Researcher: A tryptophan on one of the target's helices lines a leucine-rich pocket. The target is an antibiotic biosynthesis monooxygenase domain protein from Synechococcus: MSTCPSPPGPIAIEHLCFRVPPGGQAAFLEQDERVWGSALRRHPGFLGKEVWLDQEDPELVHLILRWASRADWKAFPSEQVEALDRQMRPFYVRLEQAKEYQLWQPGPSAGTGKQD

The starting binder is a nanobody, numbered sequentially along its chain: EVQLVESGGGLVQPGGSLRLSCAASGFSIEDYDMSWVRQAPGKGLEWIGTIYASGYTYYNPSLKSLVTISRDNSKNTLYLQMNSLRAEDTATYYCAAKRALTWHRPDKPKRYWGQGTTVTVSS

Here is the predicted structure of the unmutated complex.
């Protein structure tokens, strides 16, 4: 029986769309792991990150981050975010999009007892 | 307070060169996308180019061979070098700044404009 360390609330999704220099996807991802990897894993409420490589524009890299709550995400110290981002800047042209979503999930009892 | 002040404009002969400066205060240009825009008399705004916070620079293709944008983060100053000036380059030149998007998305990002500096190219 474990307790959730984060306050109750919906899982928050952070979607970042980076434009990288031509041919620069691998270098960007290597730097992302070096700069952000351990910082994110240590931060309370960070649940994971997926990397989506854009099938139509080879210069776009999509980072999809999951957070236990929006509050956990926003608690990341701004000065640390800025310092880490400065180490990333040589590896991308710009962050084209930063959006947030709330993950919707059906409840455990919502229609699960009747059909497949 | 946030301020952008352009300087370096004036009268120049055709074929000449000119360097414009944009001194910023109240924020660090290192964290901003910085642009040059011009407006010729009686015309609309024309984008010249942008240096992103990353340091990458993009130009209006029609002006790319004539201009160079640079910055000096230690002096908090944006520059526009213009070469081979022609009468049609007569305009008021503005710098503009907008905070670059980051992981931590800034609330209500605002674009700031300078007052402009006038360049007149006349024989």
């Amino acid at each position: 029986m474990s307790t959730c360390p984060s306050p109750p609330g919906p899982i928050a999704i952070e979607h970042l769309c980076f434009r990288v220099p031509p041919g620069g996807q691998a270098a960007f991802l290597e730097q992302d792991e070096r700069v952000w990897g351990s910082a994110l894993r240590r931060h309370p409420g960070f649940l994971g990150k997926e990397v989506w490589l854009d099938q139509e524009d080879p210069e776009l890299v999509h980072l999809i981050l999951r957070w236990a709550s929006r509050a956990d995400w926003k608690a990341f110290p701004s000065e640390q975010v800025e310092a880490l981002d400065r180490q990333m800047r040589p590896f991308y042209v710009r962050l084209e999009q930063a959006k947030e979503y709330q993950l919707w999930q059906p409840g455990p009892s919502a229609g699960t007892g009747k059909q497949d | 307070e946030v301020q952008l002040v352009e300087s370096g404009g004036g009268l120049v002969q055709p074929g000449g060169s000119l360097r414009l400066s944009c001194a910023a205060s109240g924020f660090s240009i290192e964290d901003y996308d910085m642009s040059w825009v011009r407006q010729a008399p009686g015309k609309g705004l024309e984008w010249i180019g942008t240096i992103y916070a990353s340091g990458y620079t993009y130009y209006n293709p029609s002006l790319k061979s004539l201009v160079t944008i640079s910055r000096d983060n230690s002096k908090n100053t944006l520059y526009l070098q213009m070469n081979s000036l022609r009468a049609e380059d007569t305009a008021t030149y503005y710098c503009a700044a907008k905070r670059a998007l980051t992981w931590h998305r800034p609330d209500k990002p605002k674009r700031y404009w300078g007052q402009g500096t006038t360049v007149t190219v006349s024989s």

How do they meet?

Modeller: All structures and outcomes here are computed, not measured, with each effect reflecting how a predicted interface is rated. In the binder's CDR3, W103 lies against that tryptophan, target W36. CDR2 covers the strand around target V93, and the acidic E30 and D31 of CDR1 pair with target arginines.

Researcher: What does the first step, D31M/H104W, do?

Modeller: Predicted binding is improved, so this becomes the reference, the design that further edits build on. Methionine gives up salt bridges to target R86 and R89. In CDR3, histidine only grazed the target, while the broader tryptophan rests on its V81, E82 and D85. That packing may outweigh the lost charge pairs, though neither edit is tested alone.

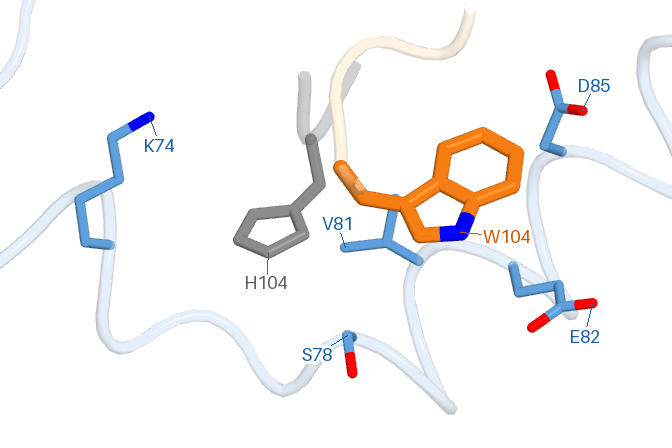
Binder H104W near target V81, E82 and D85, with the old side chain gray, the new one orange and target residues blue. Dashes in these pictures mark polar contacts in a single prediction; only those that persist from model to model count as bonds in the text.

Researcher: What about Y52L/S54Y/R105F?

Modeller: It is predicted to be very harmful. In CDR2, Y52 lay on target V93 and R94, and S54 hydrogen-bonded to the V93 backbone, while binder R105 had no stable partner. The variant cannot be placed reliably, so crowding by tyrosine at 54 is only a guess.

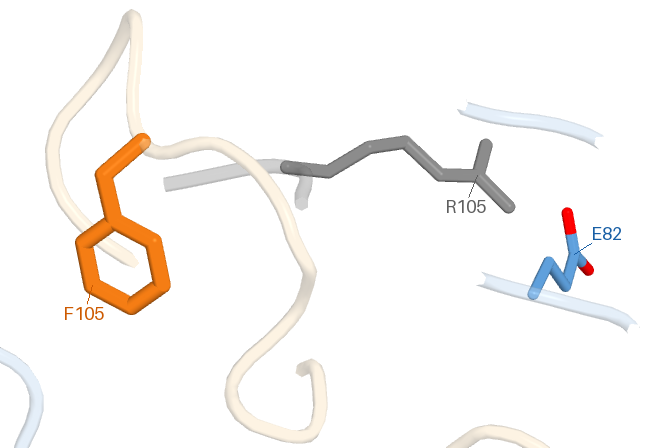
Binder R105F near target E82, with the variant laid onto the earlier design's pose.

Researcher: And Y52F/Y56T/R105I?

Modeller: Predicted binding is sharply reduced, with no dependable pose. Binder Y56 covered target P21, Y92 and V93 and hydrogen-bonded to the P90 backbone. Threonine is probably too short to do both, though the hydroxyl lost at 52 could also matter.

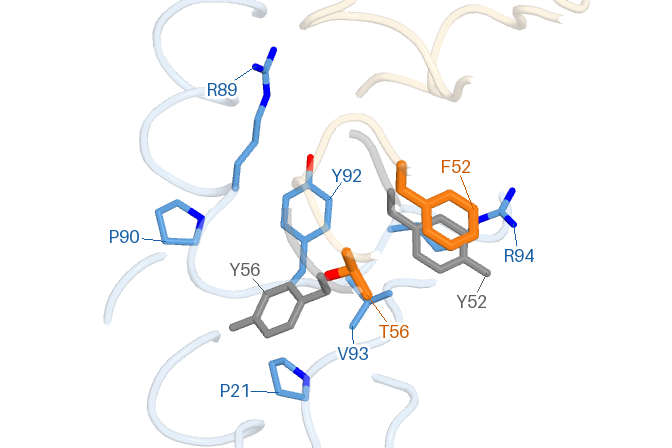
Binder Y56T and Y52F near target P21, P90, Y92, V93 and R94.

Researcher: How does Y52F/L101H/W103F fare?

Modeller: It is predicted to be strongly harmful, and its placement is uncertain. Binder L101 sat against target L95 and Q97, and W103 occupied the pocket at target L16, F18 and W36. A more polar residue at 101 and a smaller ring at 103 may loosen both contacts.

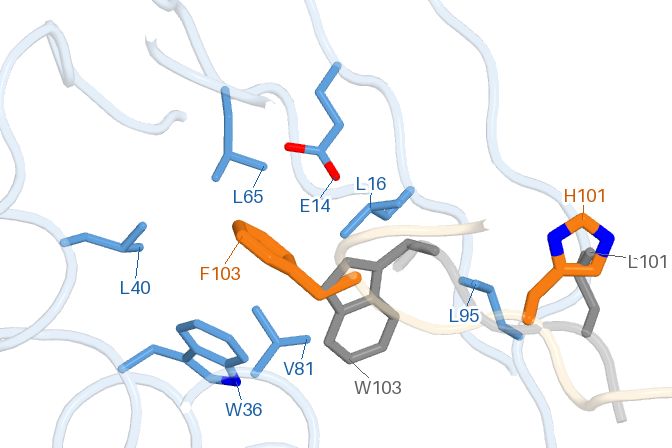
Binder W103F and L101H near target L16, W36 and L95.

Researcher: What follows from E30Y/Y58L/W103E?

Modeller: Predicted binding is greatly reduced. Binder E30 only brushed target R89, and Y58 leaned on target V93. No clear pose emerges, but glutamate at 103 would bring a negative charge into a largely nonpolar pocket with acidic residues nearby.

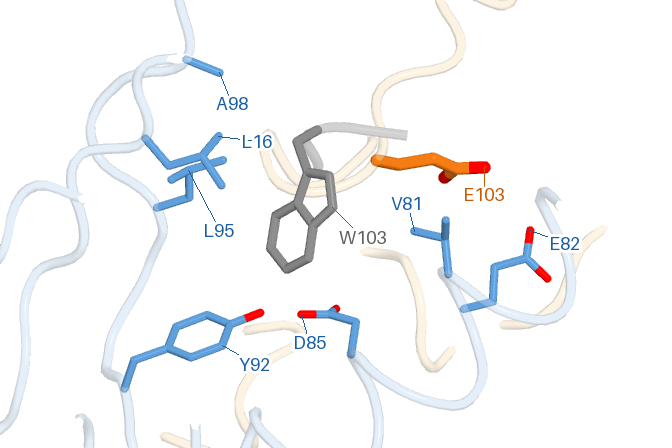
Binder W103E near target L16, V81, E82 and D85.

Researcher: And M31Y/Y52E/Y58I?

Modeller: This step is predicted to be very harmful and leaves the pose unresolved. Binder M31 had little contact to lose, but both tyrosines rested on target V93, so removing their flat rings is a plausible cause.

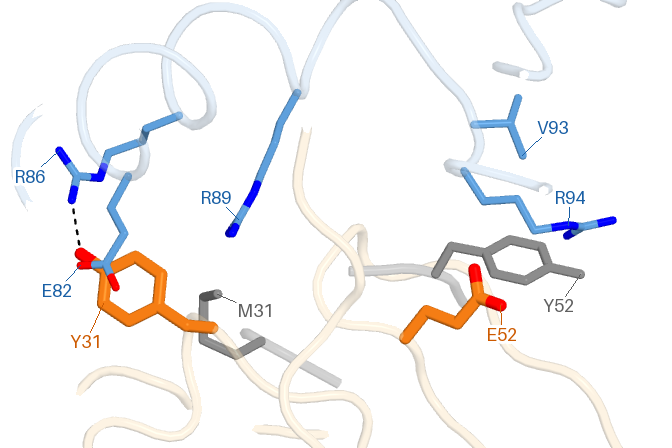
Binder M31Y and Y52E near target R86, R89, V93 and R94.

Researcher: What does Y56L/W103V/R105T give?

Modeller: Much reduced predicted binding, without a trustworthy pose. Leucine cannot make the tyrosine's hydrogen bond to target P90, and valine would probably leave much of the pocket by target W36 empty.

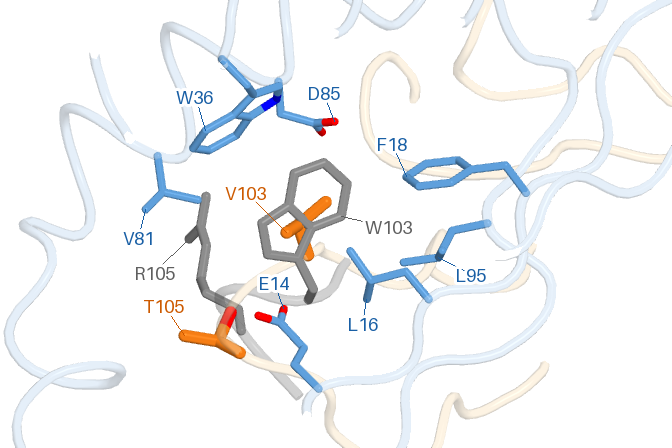
Binder W103V and R105T near target L16, F18 and W36.

Researcher: How about M31D/T102I/W103R?

Modeller: It is predicted to be helpful, and all three edits enter the reference. Binder R103 still lies along target L16, F18 and W36, and adds a salt bridge to target D32. Arginine seems suited here, offering a hydrocarbon stem to the pocket walls and a charged tip to the acid. Binder I102 packs against target E82 and D85, whereas threonine only skimmed L95, and binder D31 regains its bridges to target R86 and R89. The credit cannot be divided among them.

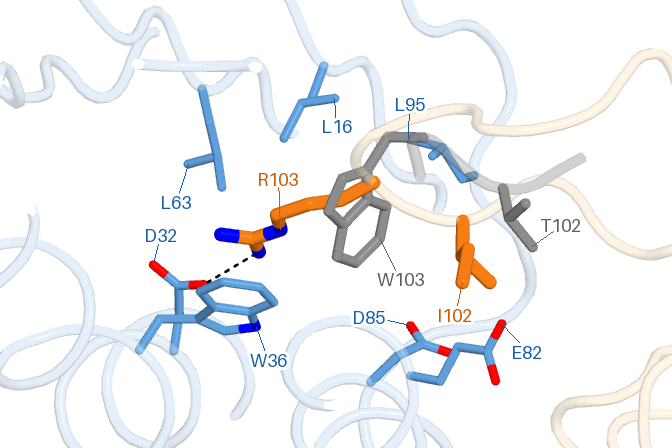
Binder W103R and T102I near target L16, D32, W36, E82 and D85.

Researcher: What happens with L101Y/I102N/R105L?

Modeller: Predicted binding is greatly reduced. Tyrosine at 101 keeps target L95 but loses Q97 and A98, asparagine at 102 hardly reaches target E82, and 105 still has no lasting contact. Elsewhere, binder Y56 loses its hydrogen bond, and W104 trades target S78 for F76. Thinner packing along CDR3 is a likely contributor.

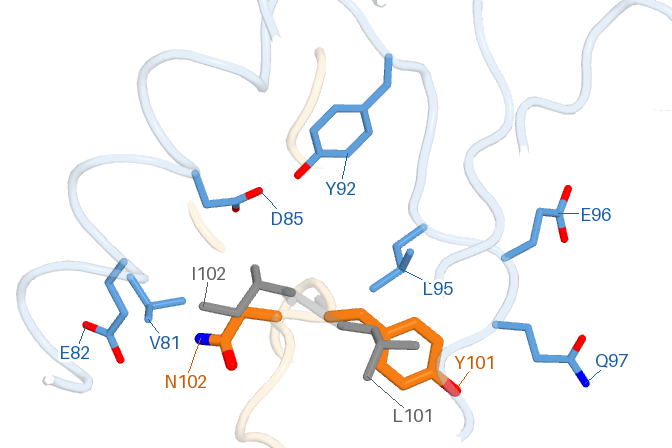
Binder L101Y and I102N near target E82, D85, L95 and Q97.

Researcher: And Y58G/R103G?

Modeller: The pair is predicted to be severely harmful, with no settled pose. Glycine removes the ring on target V93, along with the pocket packing and the bridge to target D32. It may also make the backbone too flexible.

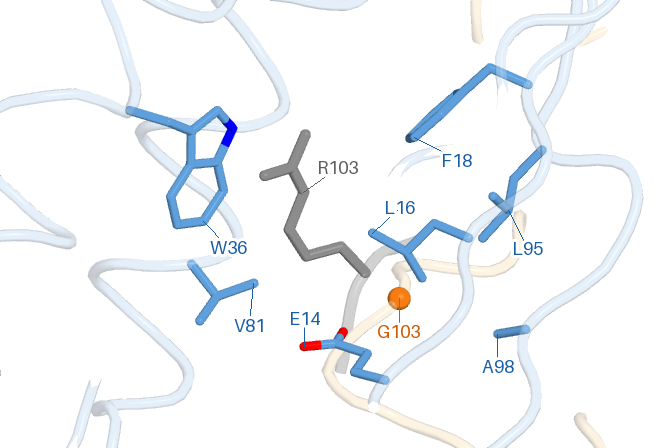
Binder R103G near target L16, F18 and W36.

Researcher: What of R99K/R103N/R105D?

Modeller: Predicted binding is sharply reduced, and the new contacts cannot be read reliably. Binder R99 paired with target E82, and R103 with target D32. Asparagine is short and neutral, and the loop loses positive charge, which probably suits this acidic surface poorly.

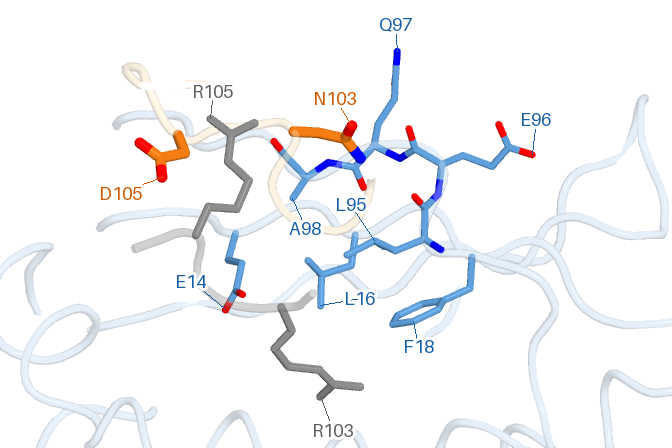
Binder R103N and R105D near target E14, L16, F18 and L95, with the variant laid onto the earlier design's pose.

Researcher: How does Y58S/W104H/D107E fare?

Modeller: Predicted binding is improved, making this the reference. Binder W104 lay on target W73, K74, S78 and V81. Histidine now hydrogen-bonds to target E14 and W73 while nestling among W36, W73, F76 and V81. It made little contact in the starting design, so its fit appears to depend on its loop neighbors. Binder S58 and E107 have no consistent partner, so the ring at 58 is dispensable in this combination. Binder R105 now forms a salt bridge with target E82, which R99 only grazes.

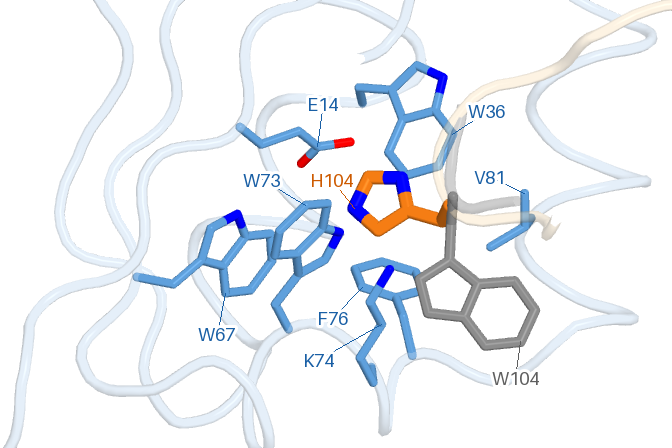
Binder W104H near target E14, W36, W73, F76 and V81.

Researcher: What about E30D/I102W/R103K?

Modeller: It is predicted to be very harmful. Lysine keeps the bridge to target D32, but loses F18 and comes close to the like charge of target K49, so a positive charge alone may not suffice. Tryptophan at 102 exchanges target D85 for V81, and binder R105 loses its salt bridge. Position 30 retains its backbone hydrogen bond to target R89.

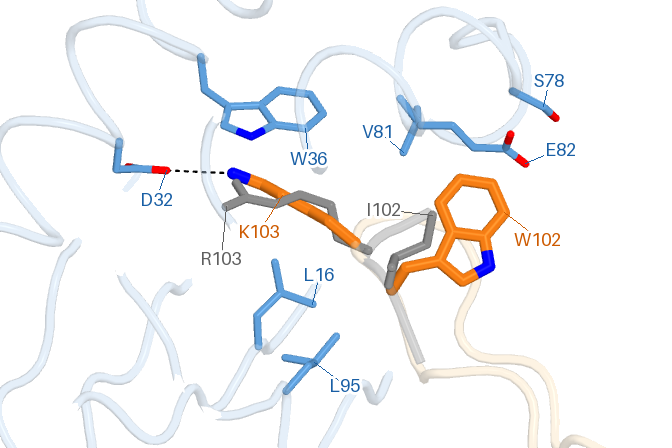
Binder R103K and I102W near target D32, W36, V81 and E82.

Researcher: And S54R/R99K/L101F?

Modeller: Predicted binding is much reduced, with no convincing pose. Binder S54 sat against the target's V93 backbone, and L101 against target L95 and Q97. Bulkier residues may not fit at either place, while binder R99 had little contact to give up.

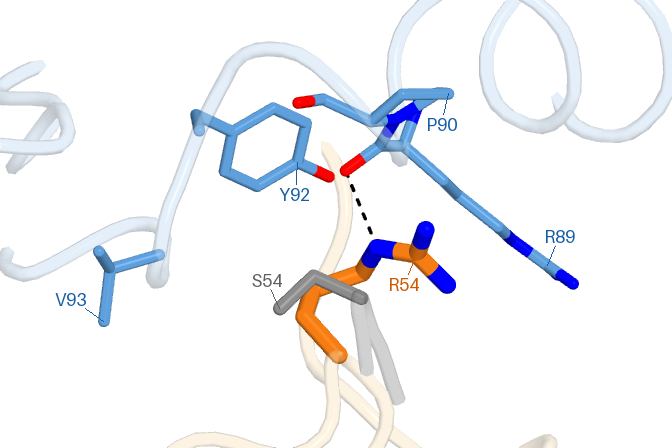
Binder S54R near target R89, P90, Y92 and V93.

Researcher: What does E30D/I102T/R103W do?

Modeller: It is predicted to be strongly harmful, although it restores two starting residues. Tryptophan packs in the pocket but cannot form the salt bridge to target D32, and threonine only brushes target D85 and L95. Position 30 keeps its backbone bond. Binder L101 loses target Q97, and H104 loses target E14 and W36, again suggesting that these loop residues work together.

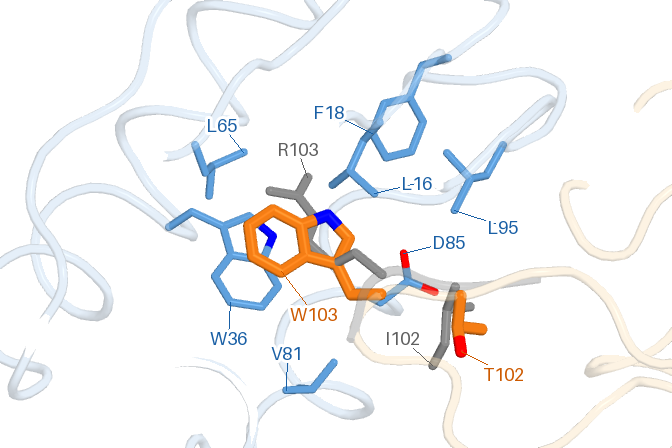
Binder R103W and I102T near target L16, W36, D85 and L95.

Researcher: How about Y52Q/R103L?

Modeller: Predicted binding is greatly reduced, and the binder's position is unclear. Leucine might suit the pocket walls but offers target D32 no partner, and glutamine removes the ring that lay on target V93 and R94.

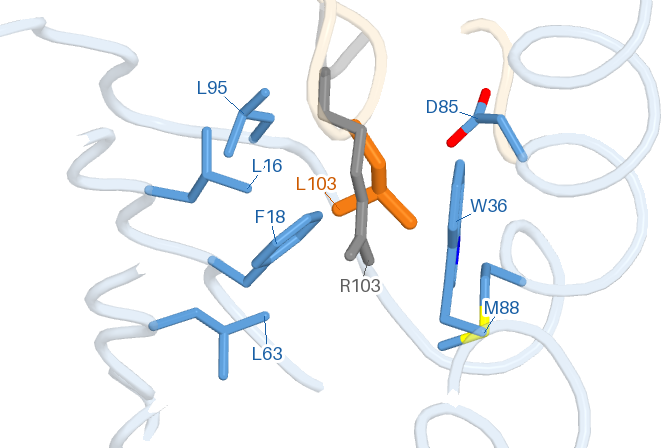
Binder R103L near target L16, F18, W36 and L63.

Researcher: And Y56V/I102R/R103Y?

Modeller: This is predicted to be very harmful. Valine lacks the reach and hydroxyl of binder Y56, and tyrosine at 103 lacks the charge that paired with target D32. Arginine at 102 could in principle pair with target E82 or D85, but there is no reliable pose to show it.

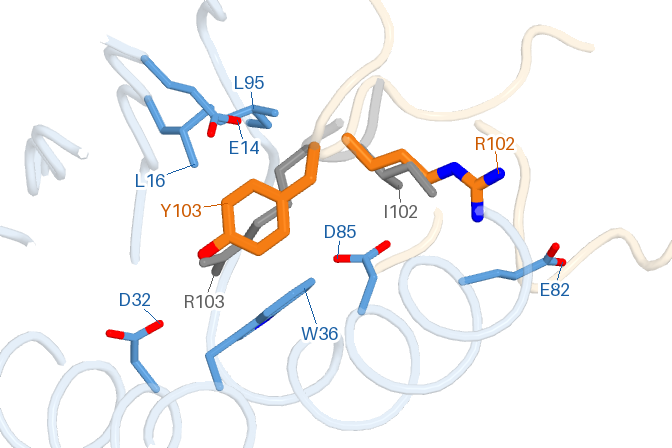
Binder R103Y and I102R near target D32, W36, E82 and D85.

Researcher: What comes of Y56I/I102R/H104Y?

Modeller: Predicted binding is sharply reduced, even with binder R103 retained. Isoleucine cannot replace the hydrogen bond to target P90, arginine replaces a compact packing residue, and tyrosine may be too long for the niche by target E14 and W73. With the pose uncertain, the cause stays open.

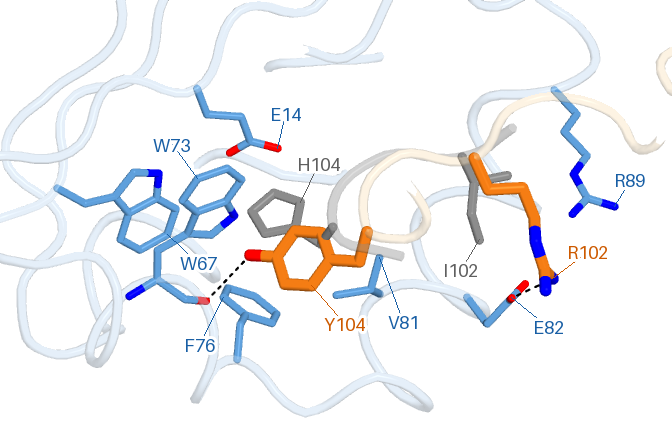
Binder H104Y and I102R near target E14, W73, F76 and E82.

Researcher: Which design is best overall?

Modeller: The reference from step twelve, which differs from the start by Y58S/T102I/W103R/D107E. Its predicted binding is much improved over the start, and its modelled interface is moderately confident. Its sequence is: EVQLVESGGGLVQPGGSLRLSCAASGFSIEDYDMSWVRQAPGKGLEWIGTIYASGYTSYNPSLKSLVTISRDNSKNTLYLQMNSLRAEDTATYYCAAKRALIRHRPEKPKRYWGQGTTVTVSS

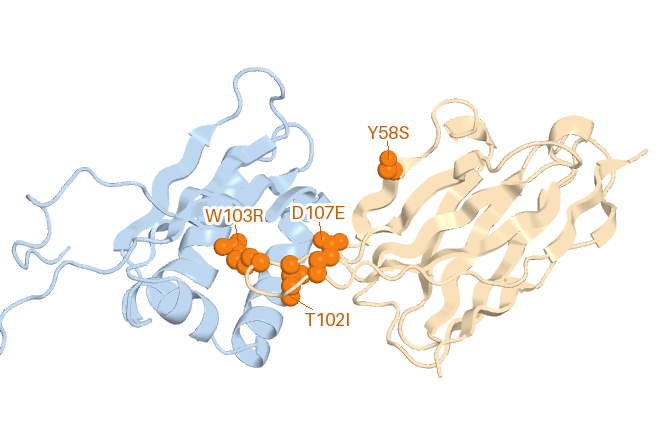
The whole final complex, with the target pale blue, the binder pale orange and side chains that differ from the start as orange spheres.

Researcher: What does this target want from a binder?

Modeller: The predictions favor a CDR3 that combines packing with polar pairing: arginine at 103 reaching past target W36 to D32, histidine at 104 bonding to target E14 and W73, and branched nonpolar residues at 101 and 102. In CDR2 they favor tyrosines at 52 and 56 and a small hydrogen-bonding serine at 54, all around target V93. Binder D31 and R105 add charge pairs with target R89 and E82, while 58 and 107 need no direct contact.

They disfavor combinations that put short or acidic residues at 103, add bulk at 54 or 101, or replace the tyrosine at 52 or 56. Since every step changes several residues, each preference is an inference about residues working together.